# Reshaping a minibinder against a glycosyl transferase domain

The binder covers two largely hydrophobic helical patches and neighboring polar loops on its target, a glycosyl transferase family 28 C-terminal domain-containing protein from Gammaproteobacteria. Every structure and change in binding here is computed, not measured.

Target: MIFLTVGTQLPFDRLVRLIDRWAERNPQVKVFAQIGDTDYQPRHFESCTFLDGEAYASAFKKAEFIIAHAGMGTILSALMAAKPVVVFPRVAALGEHRNEHQLATCRKLEGLKGCYIAYEDEQLLTLLDNLQGLEGEQISPYASDQLIDAIDNFIRQP

Starting binder: NLRENIISFLQAFRYISKIIRKLRKALREKKISEETFRKVLSLFKKFFKKNFGWDDDFDEFFDDF

Predicted starting complex, target first:
Amino acid sequence: MIFLTVGTQLPFDRLVRLIDRWAERNPQVKVFAQIGDTDYQPRHFESCTFLDGEAYASAFKKAEFIIAHAGMGTILSALMAAKPVVVFPRVAALGEHRNEHQLATCRKLEGLKGCYIAYEDEQLLTLLDNLQGLEGEQISPYASDQLIDAIDNFIRQP
Amino acid sequence: NLRENIISFLQAFRYISKIIRKLRKALREKKISEETFRKVLSLFKKFFKKNFGWDDDFDEFFDDF
């Protein structure tokens, strides 16, 4: 099962439509999607506008693969759960976000195993056609004592 | 190494996100001032810029769930 999420603030219909068309060609694959407040109705999978914390955690737990906008929280959750995450950033130049924050997130995470970034439609479809070859990356959610001390010392300075 | 830097970035993000949630609660309960809250956010922004080269607005950064 694939969990598709666009986050809770803005629709991301370019991503949802791409996955909907891909799912049409792949009816053996189950998709469940959180798609935000949009008039678009996917034809080939079940969707909802919003998932609360428990429903979100349940959808995440059931999923083998995560497809997501470039939301840092979603990406971190996938890596903590050792689930492959395919990331597709919103582009502000297309009116999908107020700024290019999601592109910056993607650039920061390039090279991390378990996080598969697609910047363009064809890259996304190529990753989807090879989902079974994607591996997760288990990361510890806990910062080291050294990192915690560095953060704490930084905020205590006058 | 690049992988370790990315992992540290993610771990710092998670740690700081928890602190910001607690600070937002304290602000709503009027246990801290808006000035104190914004000062701490400014320090977190400086920390990320210094240590990870990250120069984005924290409010939007932590709202991307």
């Amino acid at each position: 099962m694939i969990f598709l999420t666009v986050g809770t603030q803005l629709p991301f219909d370019r991503l949802v439509r791409l996955i909907d068309r891909w799912a049409e060609r792949n009816p053996q694959v189950k998709v469940f999607a959180q798609i935000g407040d949009t008039d678009y109705q996917p034809r080939h999978f079940e969707s909802c506008t919003f998932l609360d914390g428990e429903a979100y955690a349940s959808a995440f737990k059931k999923a083998e693969f995560i497809i997501a906008h470039a939301g840092m929280g979603t990406i971190l959750s996938a890596l903590m759960a050792a689930k492959p995450v395919v990331v597709f950033p919103r582009v502000a130049a297309l009116g999908e976000h107020r700024n290019e924050h999601q592109l910056a997130t993607c650039r920061k995470l390039e090279g991390l195993k378990g996080c598969y970034i697609a910047y363009e439609d064809e890259q996304l479809l190529t990753l989807l056609d090879n989902l079974q070859g994607l591996e997760g990356e288990q990361i510890s959610p806990y910062a080291s004592d050294q990192l915690i001390d560095a953060i704490d010392n930084f905020i205590r300075q006058p | 190494n690049l992988r370790e830097n990315i992992i540290s970035f993610l771990q710092a993000f998670r740690y700081i996100s928890k602190i910001i949630r607690k600070l937002r609660k304290a602000l709503r309960e009027k246990k801290i001032s808006e000035e104190t809250f914004r000062k701490v956010l400014s320090l977190f922004k400086k920390f990320f810029k210094k240590n990870f080269g990250w120069d984005d607005d924290f409010d939007e950064f932590f709202d991307d769930f």

Each variant mutates the parent sequence, the best binder so far.

## 1. F9M/F13S

Problem: Would F9M/F13S be predicted to engage the target better than the parent sequence?

Solution: No, the parent is predicted to bind better. Both helix 1 phenylalanines originally touch target M72, and the variant cannot be placed reliably. Lost hydrophobic bulk may be responsible.

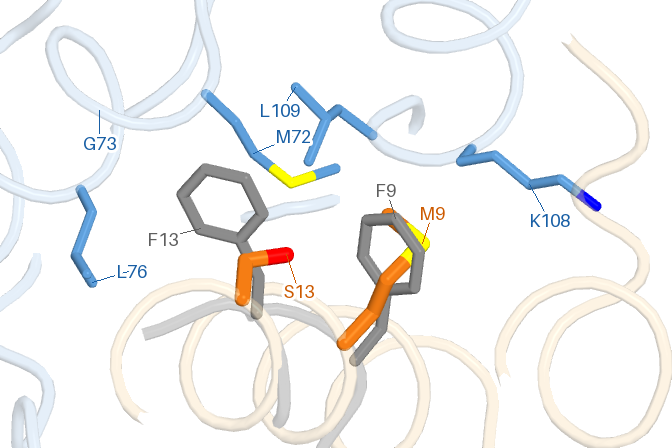
F9M/F13S near target M72, L76 and K108, with old side chains gray, new ones orange and target residues blue. Throughout, dashed lines are the polar contacts of just the one model drawn; the description keeps to bonds found in a majority of the models.

## 2. F9D/D64L

Problem: May I ask whether F9D/D64L reduces the modelled hold?

Solution: Yes, the modelled hold drops sharply, and no dependable pose emerges. F9D probably puts charge against hydrophobic target M72, while D64L brings a greasy group toward a polar loop.

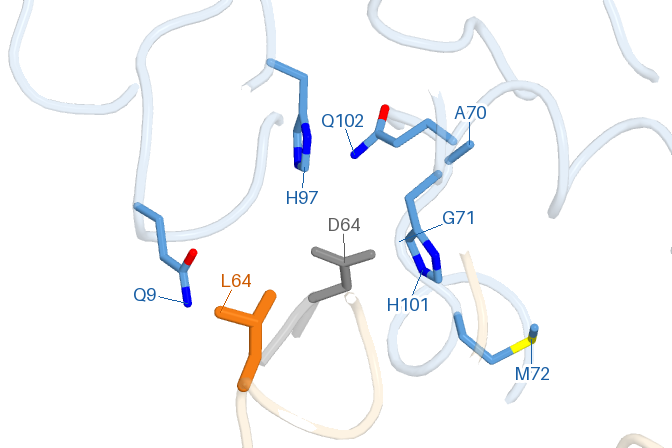
D64L, overlaid on the parent's pose, near target G71 and H97.

## 3. F44Y/D57G/F58I/F61D

Problem: If we make F44Y/D57G/F58I/F61D, do we lose predicted affinity?

Solution: No, predicted affinity rises greatly, and this becomes the parent sequence. Where helix 3's F61 only packed, D61 hydrogen-bonds to target H101 and the M72 backbone. Binder G57's backbone also bonds to that histidine, I58 grazes it, and Y44 preserves helix 2's packing. The added bonds plausibly help, though no mutation is isolated.

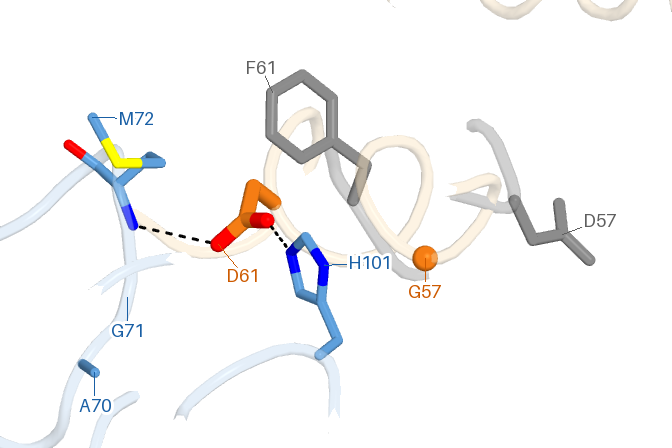
F61D and D57G near target M72 and H101.

## 4. F47L/F52A

Problem: Does F47L/F52A strengthen computed binding?

Solution: No, computed binding weakens. On helix 2, L47 still meets target I151 and F154, and A52's backbone bonds to target K108. The smaller side chains may fill the interface less well.

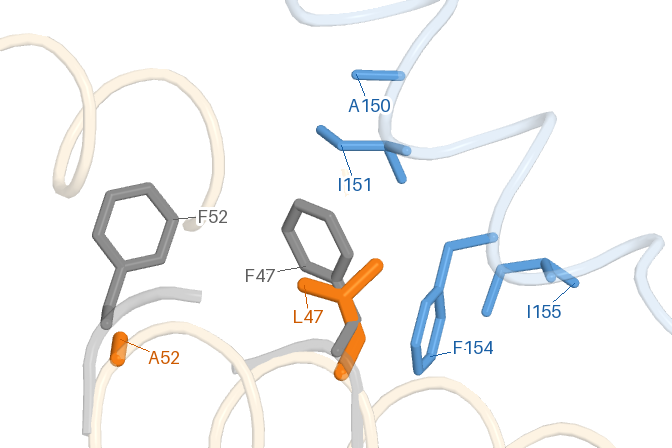
F47L/F52A with target I151 and F154.

## 5. L43Y/Y44F

Problem: Excuse the basic question, but what does L43Y/Y44F do to predicted affinity?

Solution: It reduces predicted affinity. Both positions still touch target I155, but binder residue 44 loses target I151, perhaps loosening helix 2.

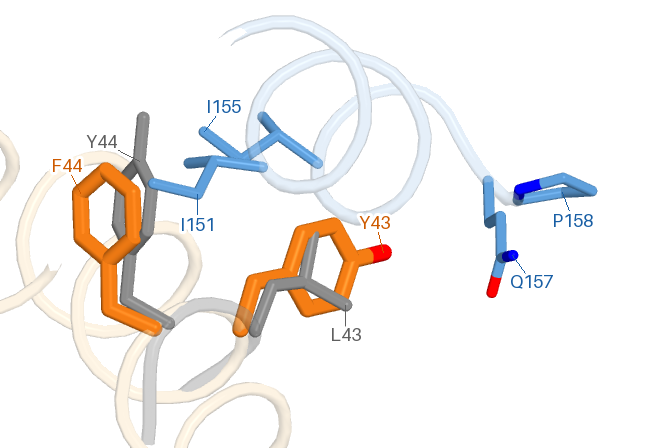
L43Y/Y44F near target I151 and I155.

## 6. L2R/R14Y

Problem: Would the predictions prefer L2R/R14Y over the parent sequence?

Solution: Yes, it is predicted to bind better, and both mutations carry forward. On helix 1, previously idle position 2 now hydrogen-bonds to the backbone of target R107 and E110. Binder Y14 retains target L76, P141 and Y142 and adds M80, a hydrophobic surface likely to suit a ring. Either mutation could contribute.

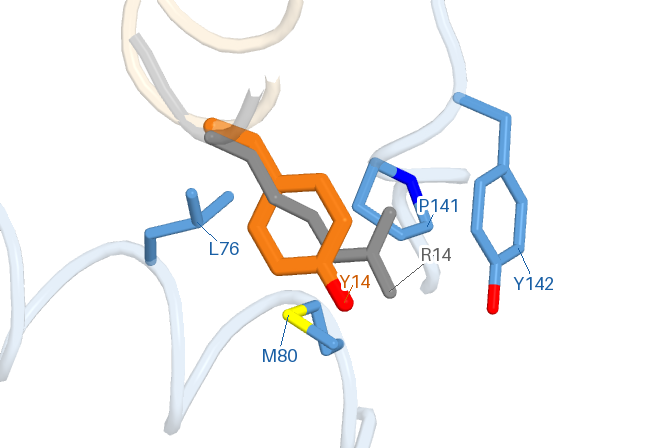
R14Y near target L76, M80, P141 and Y142.

## 7. L10V/Q11V/K46Y/D61T

Problem: Does L10V/Q11V/K46Y/D61T loosen the expected hold?

Solution: Yes, the expected hold is far weaker, and the pose is uncertain. Valine cannot reproduce binder Q11's hydrogen bonds to the backbone of target S140 and Y142, one of several possible causes.

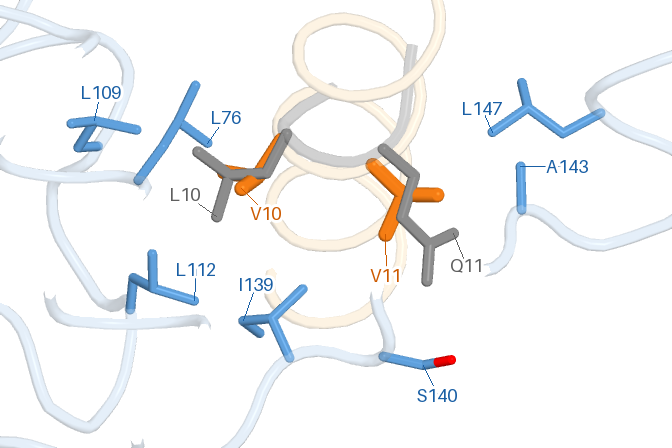
Q11V and L10V near target I139 and S140.

## 8. Y44A/F47N/D61S/D63N

Problem: With Y44A/F47N/D61S/D63N, do we lose computed affinity?

Solution: Yes, computed affinity falls steeply. Binder positions 44 and 47 both leave target I151, and binder S61 keeps target H101 but loses M72. A new backbone bond from binder N63 apparently cannot compensate.

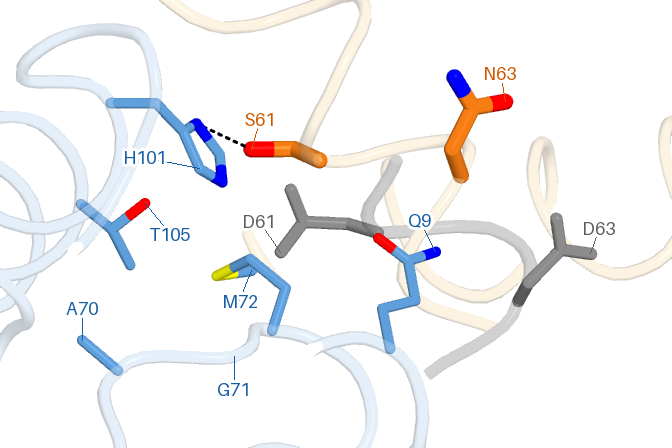
D61S and D63N near target Q9, M72 and H101.

## 9. S8V/I16L

Problem: Does S8V/I16L strengthen predicted binding?

Solution: No, predicted binding gets much weaker. On helix 1, V8 gains target Q146 and L147, but position 16 loses target I151. Neighboring contacts also shift, suggesting the helix sits differently.

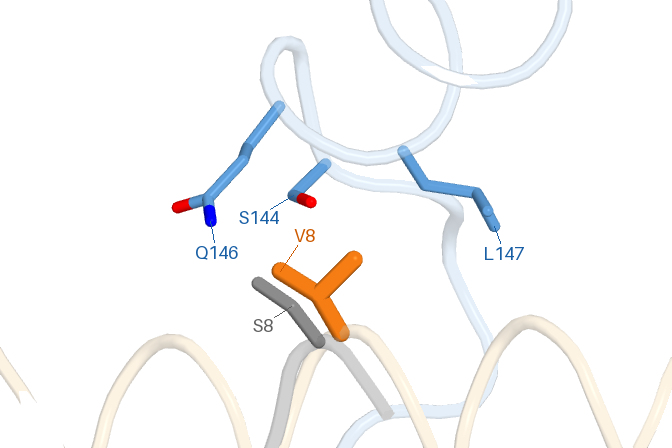
S8V near target Q146 and L147.

## 10. Y44R/F47W

Problem: What does Y44R/F47W do to modelled affinity?

Solution: It greatly reduces modelled affinity. Binder W47 adds a bond to target A150's backbone, but position 44 gives up target I151 and I155. Charged arginine probably suits these isoleucines poorly.

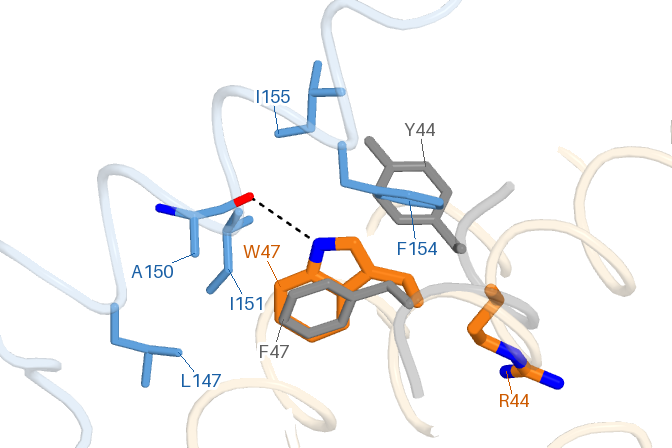
Y44R/F47W near target A150, I151 and I155.

## 11. L10A/D64S

Problem: Would L10A/D64S be expected to outdo the parent sequence?

Solution: No, the parent is expected to bind better. Binder A10 only brushes target M72, where leucine packed. Binder S64 keeps bonds to target G73 and T74 but loses H69. Both replacements may be too short.

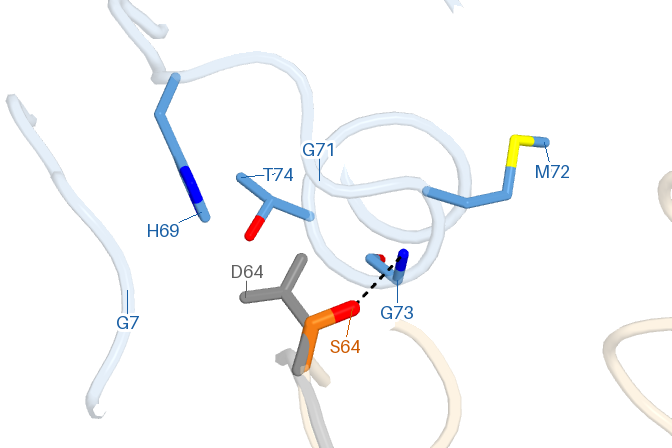
D64S near target H69, G73 and T74.

## 12. L10V/Y14M

Problem: If you don't mind my asking, does L10V/Y14M reduce the predicted hold?

Solution: Yes, the predicted hold is much reduced. Binder position 10 trades target M72 for L76, and position 14 loses target Y142. Hydrophobicity without the matching shape seems insufficient.

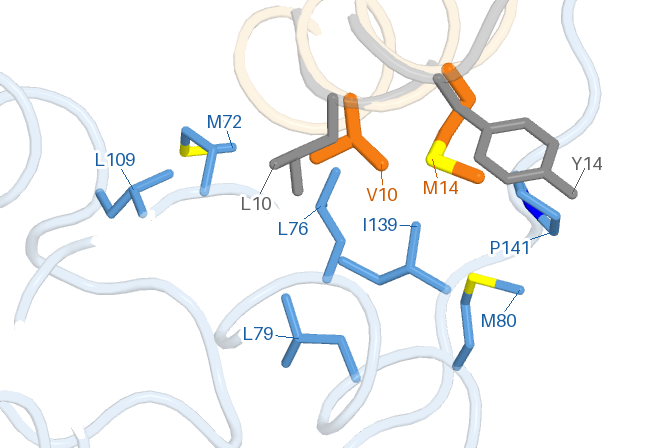
L10V/Y14M near target M72, L76 and M80.

## 13. I16F/F47W

Problem: If we make I16F/F47W, do we lose modelled affinity?

Solution: Yes, modelled affinity falls. Binder W47 adds target L147, but position 16 loses target I151, suggesting a ring fits there less well than isoleucine.

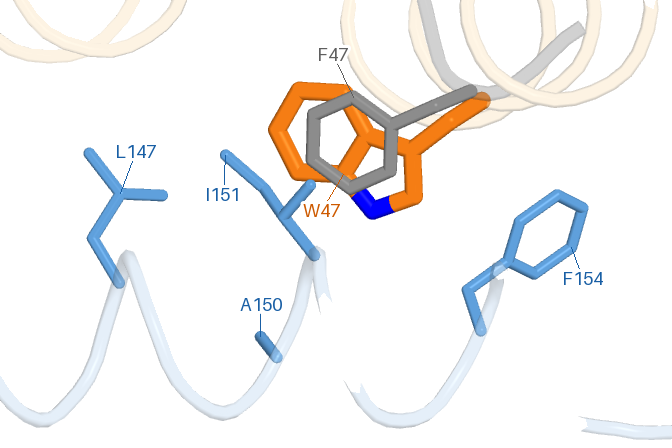
F47W near target L147, I151 and F154.

## 14. Y44M/D61L

Problem: Does Y44M/D61L strengthen expected binding?

Solution: No, binding is expected to weaken. Binder M44 keeps target I155 but loses I151. Binder L61 has no polar side chain, which probably explains the lost bonds to target M72 and H101.

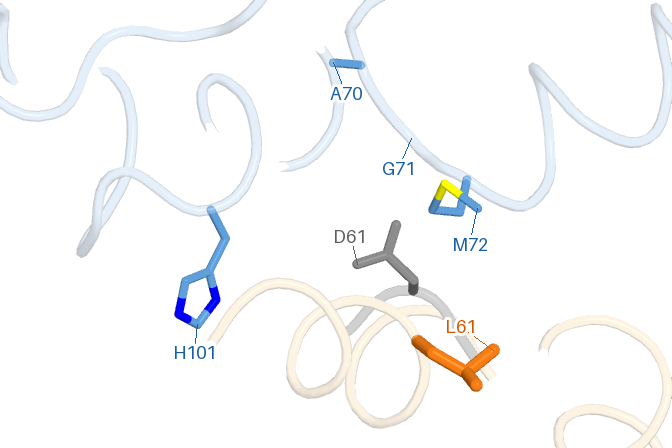
D61L near target M72 and H101.

## 15. D61Q/F65W

Problem: Forgive a simple question: what does D61Q/F65W do to computed affinity?

Solution: It lowers computed affinity. Binder Q61 swaps a bond to target H101 for bonds to A70 and T105, while the binder's terminal W65 settles against target G73. These contacts do not clearly explain the decline.

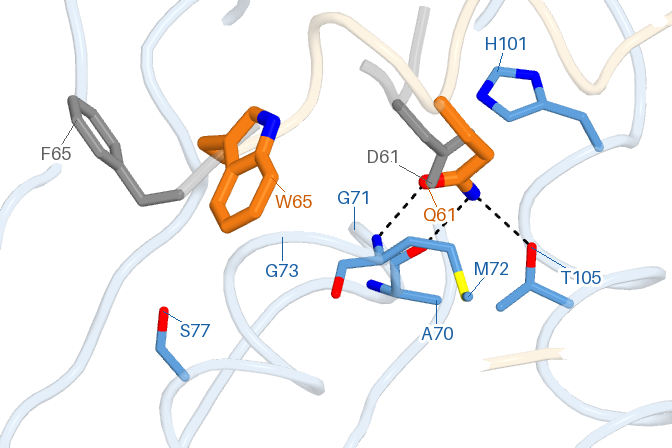
D61Q/F65W near target G73, H101 and T105.

## 16. Y14L/D55L

Problem: Would the predictions favor Y14L/D55L over the parent sequence?

Solution: No, the parent is predicted to bind far better. Binder L14 misses target Y142, and the binder's loop residue 55 exchanges a hydrogen bond to target H101 for packing against A104. Either loss could matter.

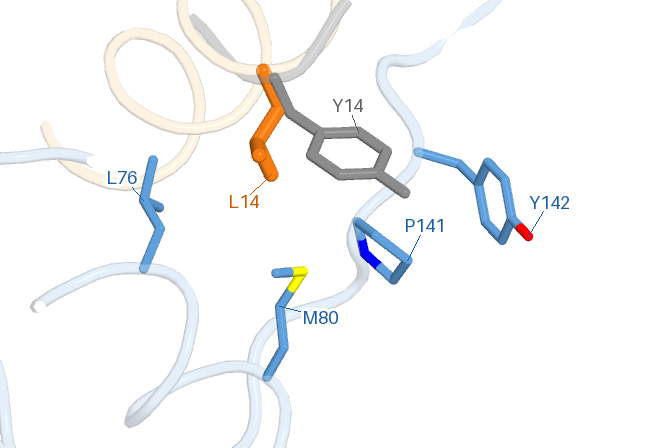
Y14L near target M80 and Y142.

## 17. Y14I/F52D

Problem: Does Y14I/F52D reduce the modelled hold?

Solution: Yes, the modelled hold weakens. Binder D52 forms a salt bridge with target K108, but position 14 loses target M80 and Y142, which may outweigh it.

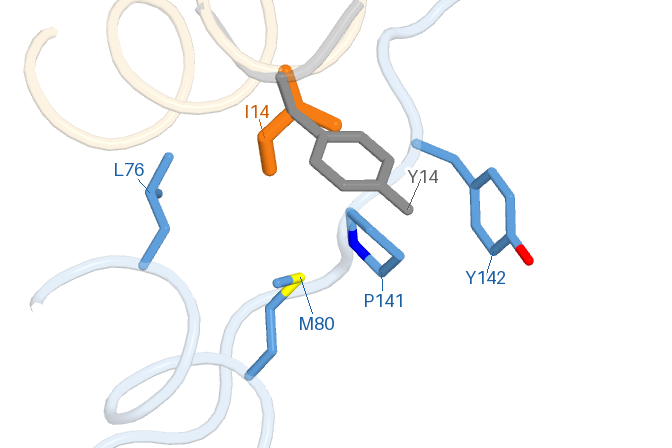
Y14I near target L76, M80 and Y142.

## 18. F9M/L43R

Problem: If we make F9M/L43R, do we lose predicted affinity?

Solution: No, we gain predicted affinity, and both mutations are kept. Binder M9 retains target K108 but loses M72. Binder R43 replaces packing against target I155 with a hydrogen bond to its backbone, a possible source of the gain. F9M's success in this pairing hints that F13S hurt the first variant, though the backgrounds differ.

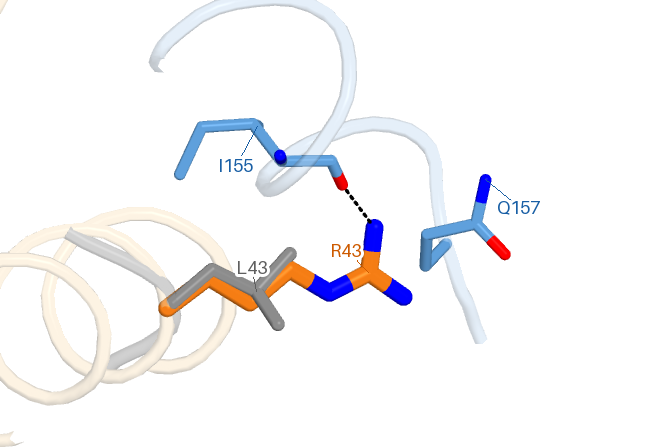
L43R near target I155 and Q157.

## What this target wants

The best design overall is variant 18, predicted to bind far better than the start, with a confidently modelled interface. It carries L2R/F9M/R14Y/L43R/F44Y/D57G/F58I/F61D.

Final binder: NRRENIISMLQAFYYISKIIRKLRKALREKKISEETFRKVLSRYKKFFKKNFGWDDGIDEDFDDF

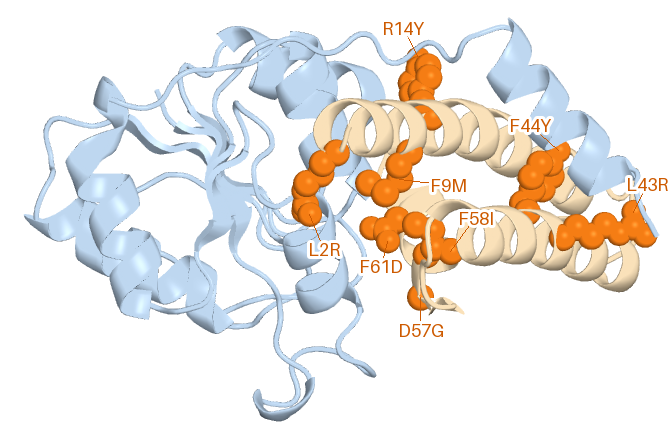
The final complex, with the target pale blue, the binder pale orange and mutated side chains as orange spheres.

Because mutations come in groups, each position's preference is an inference. Against target M72, L76, M80 and Y142, the predictions favor leucine at binder position 10 and aromatic rings at 13 and 14. Against target I151, F154 and I155, they favor binder I16, Y44 and F47.

Around these patches, they favor side chains that hydrogen-bond to the target's backbone: arginine at binder positions 2 and 43, glutamine at 11, and aspartate at 61 and 64. Those aspartates, along with binder D55, also reach target histidines.

The predictions disfavor shrinking or charging the hydrophobic anchors and making the aspartates greasy. Even a similar side chain, or one that adds a contact, can accompany weaker predicted binding.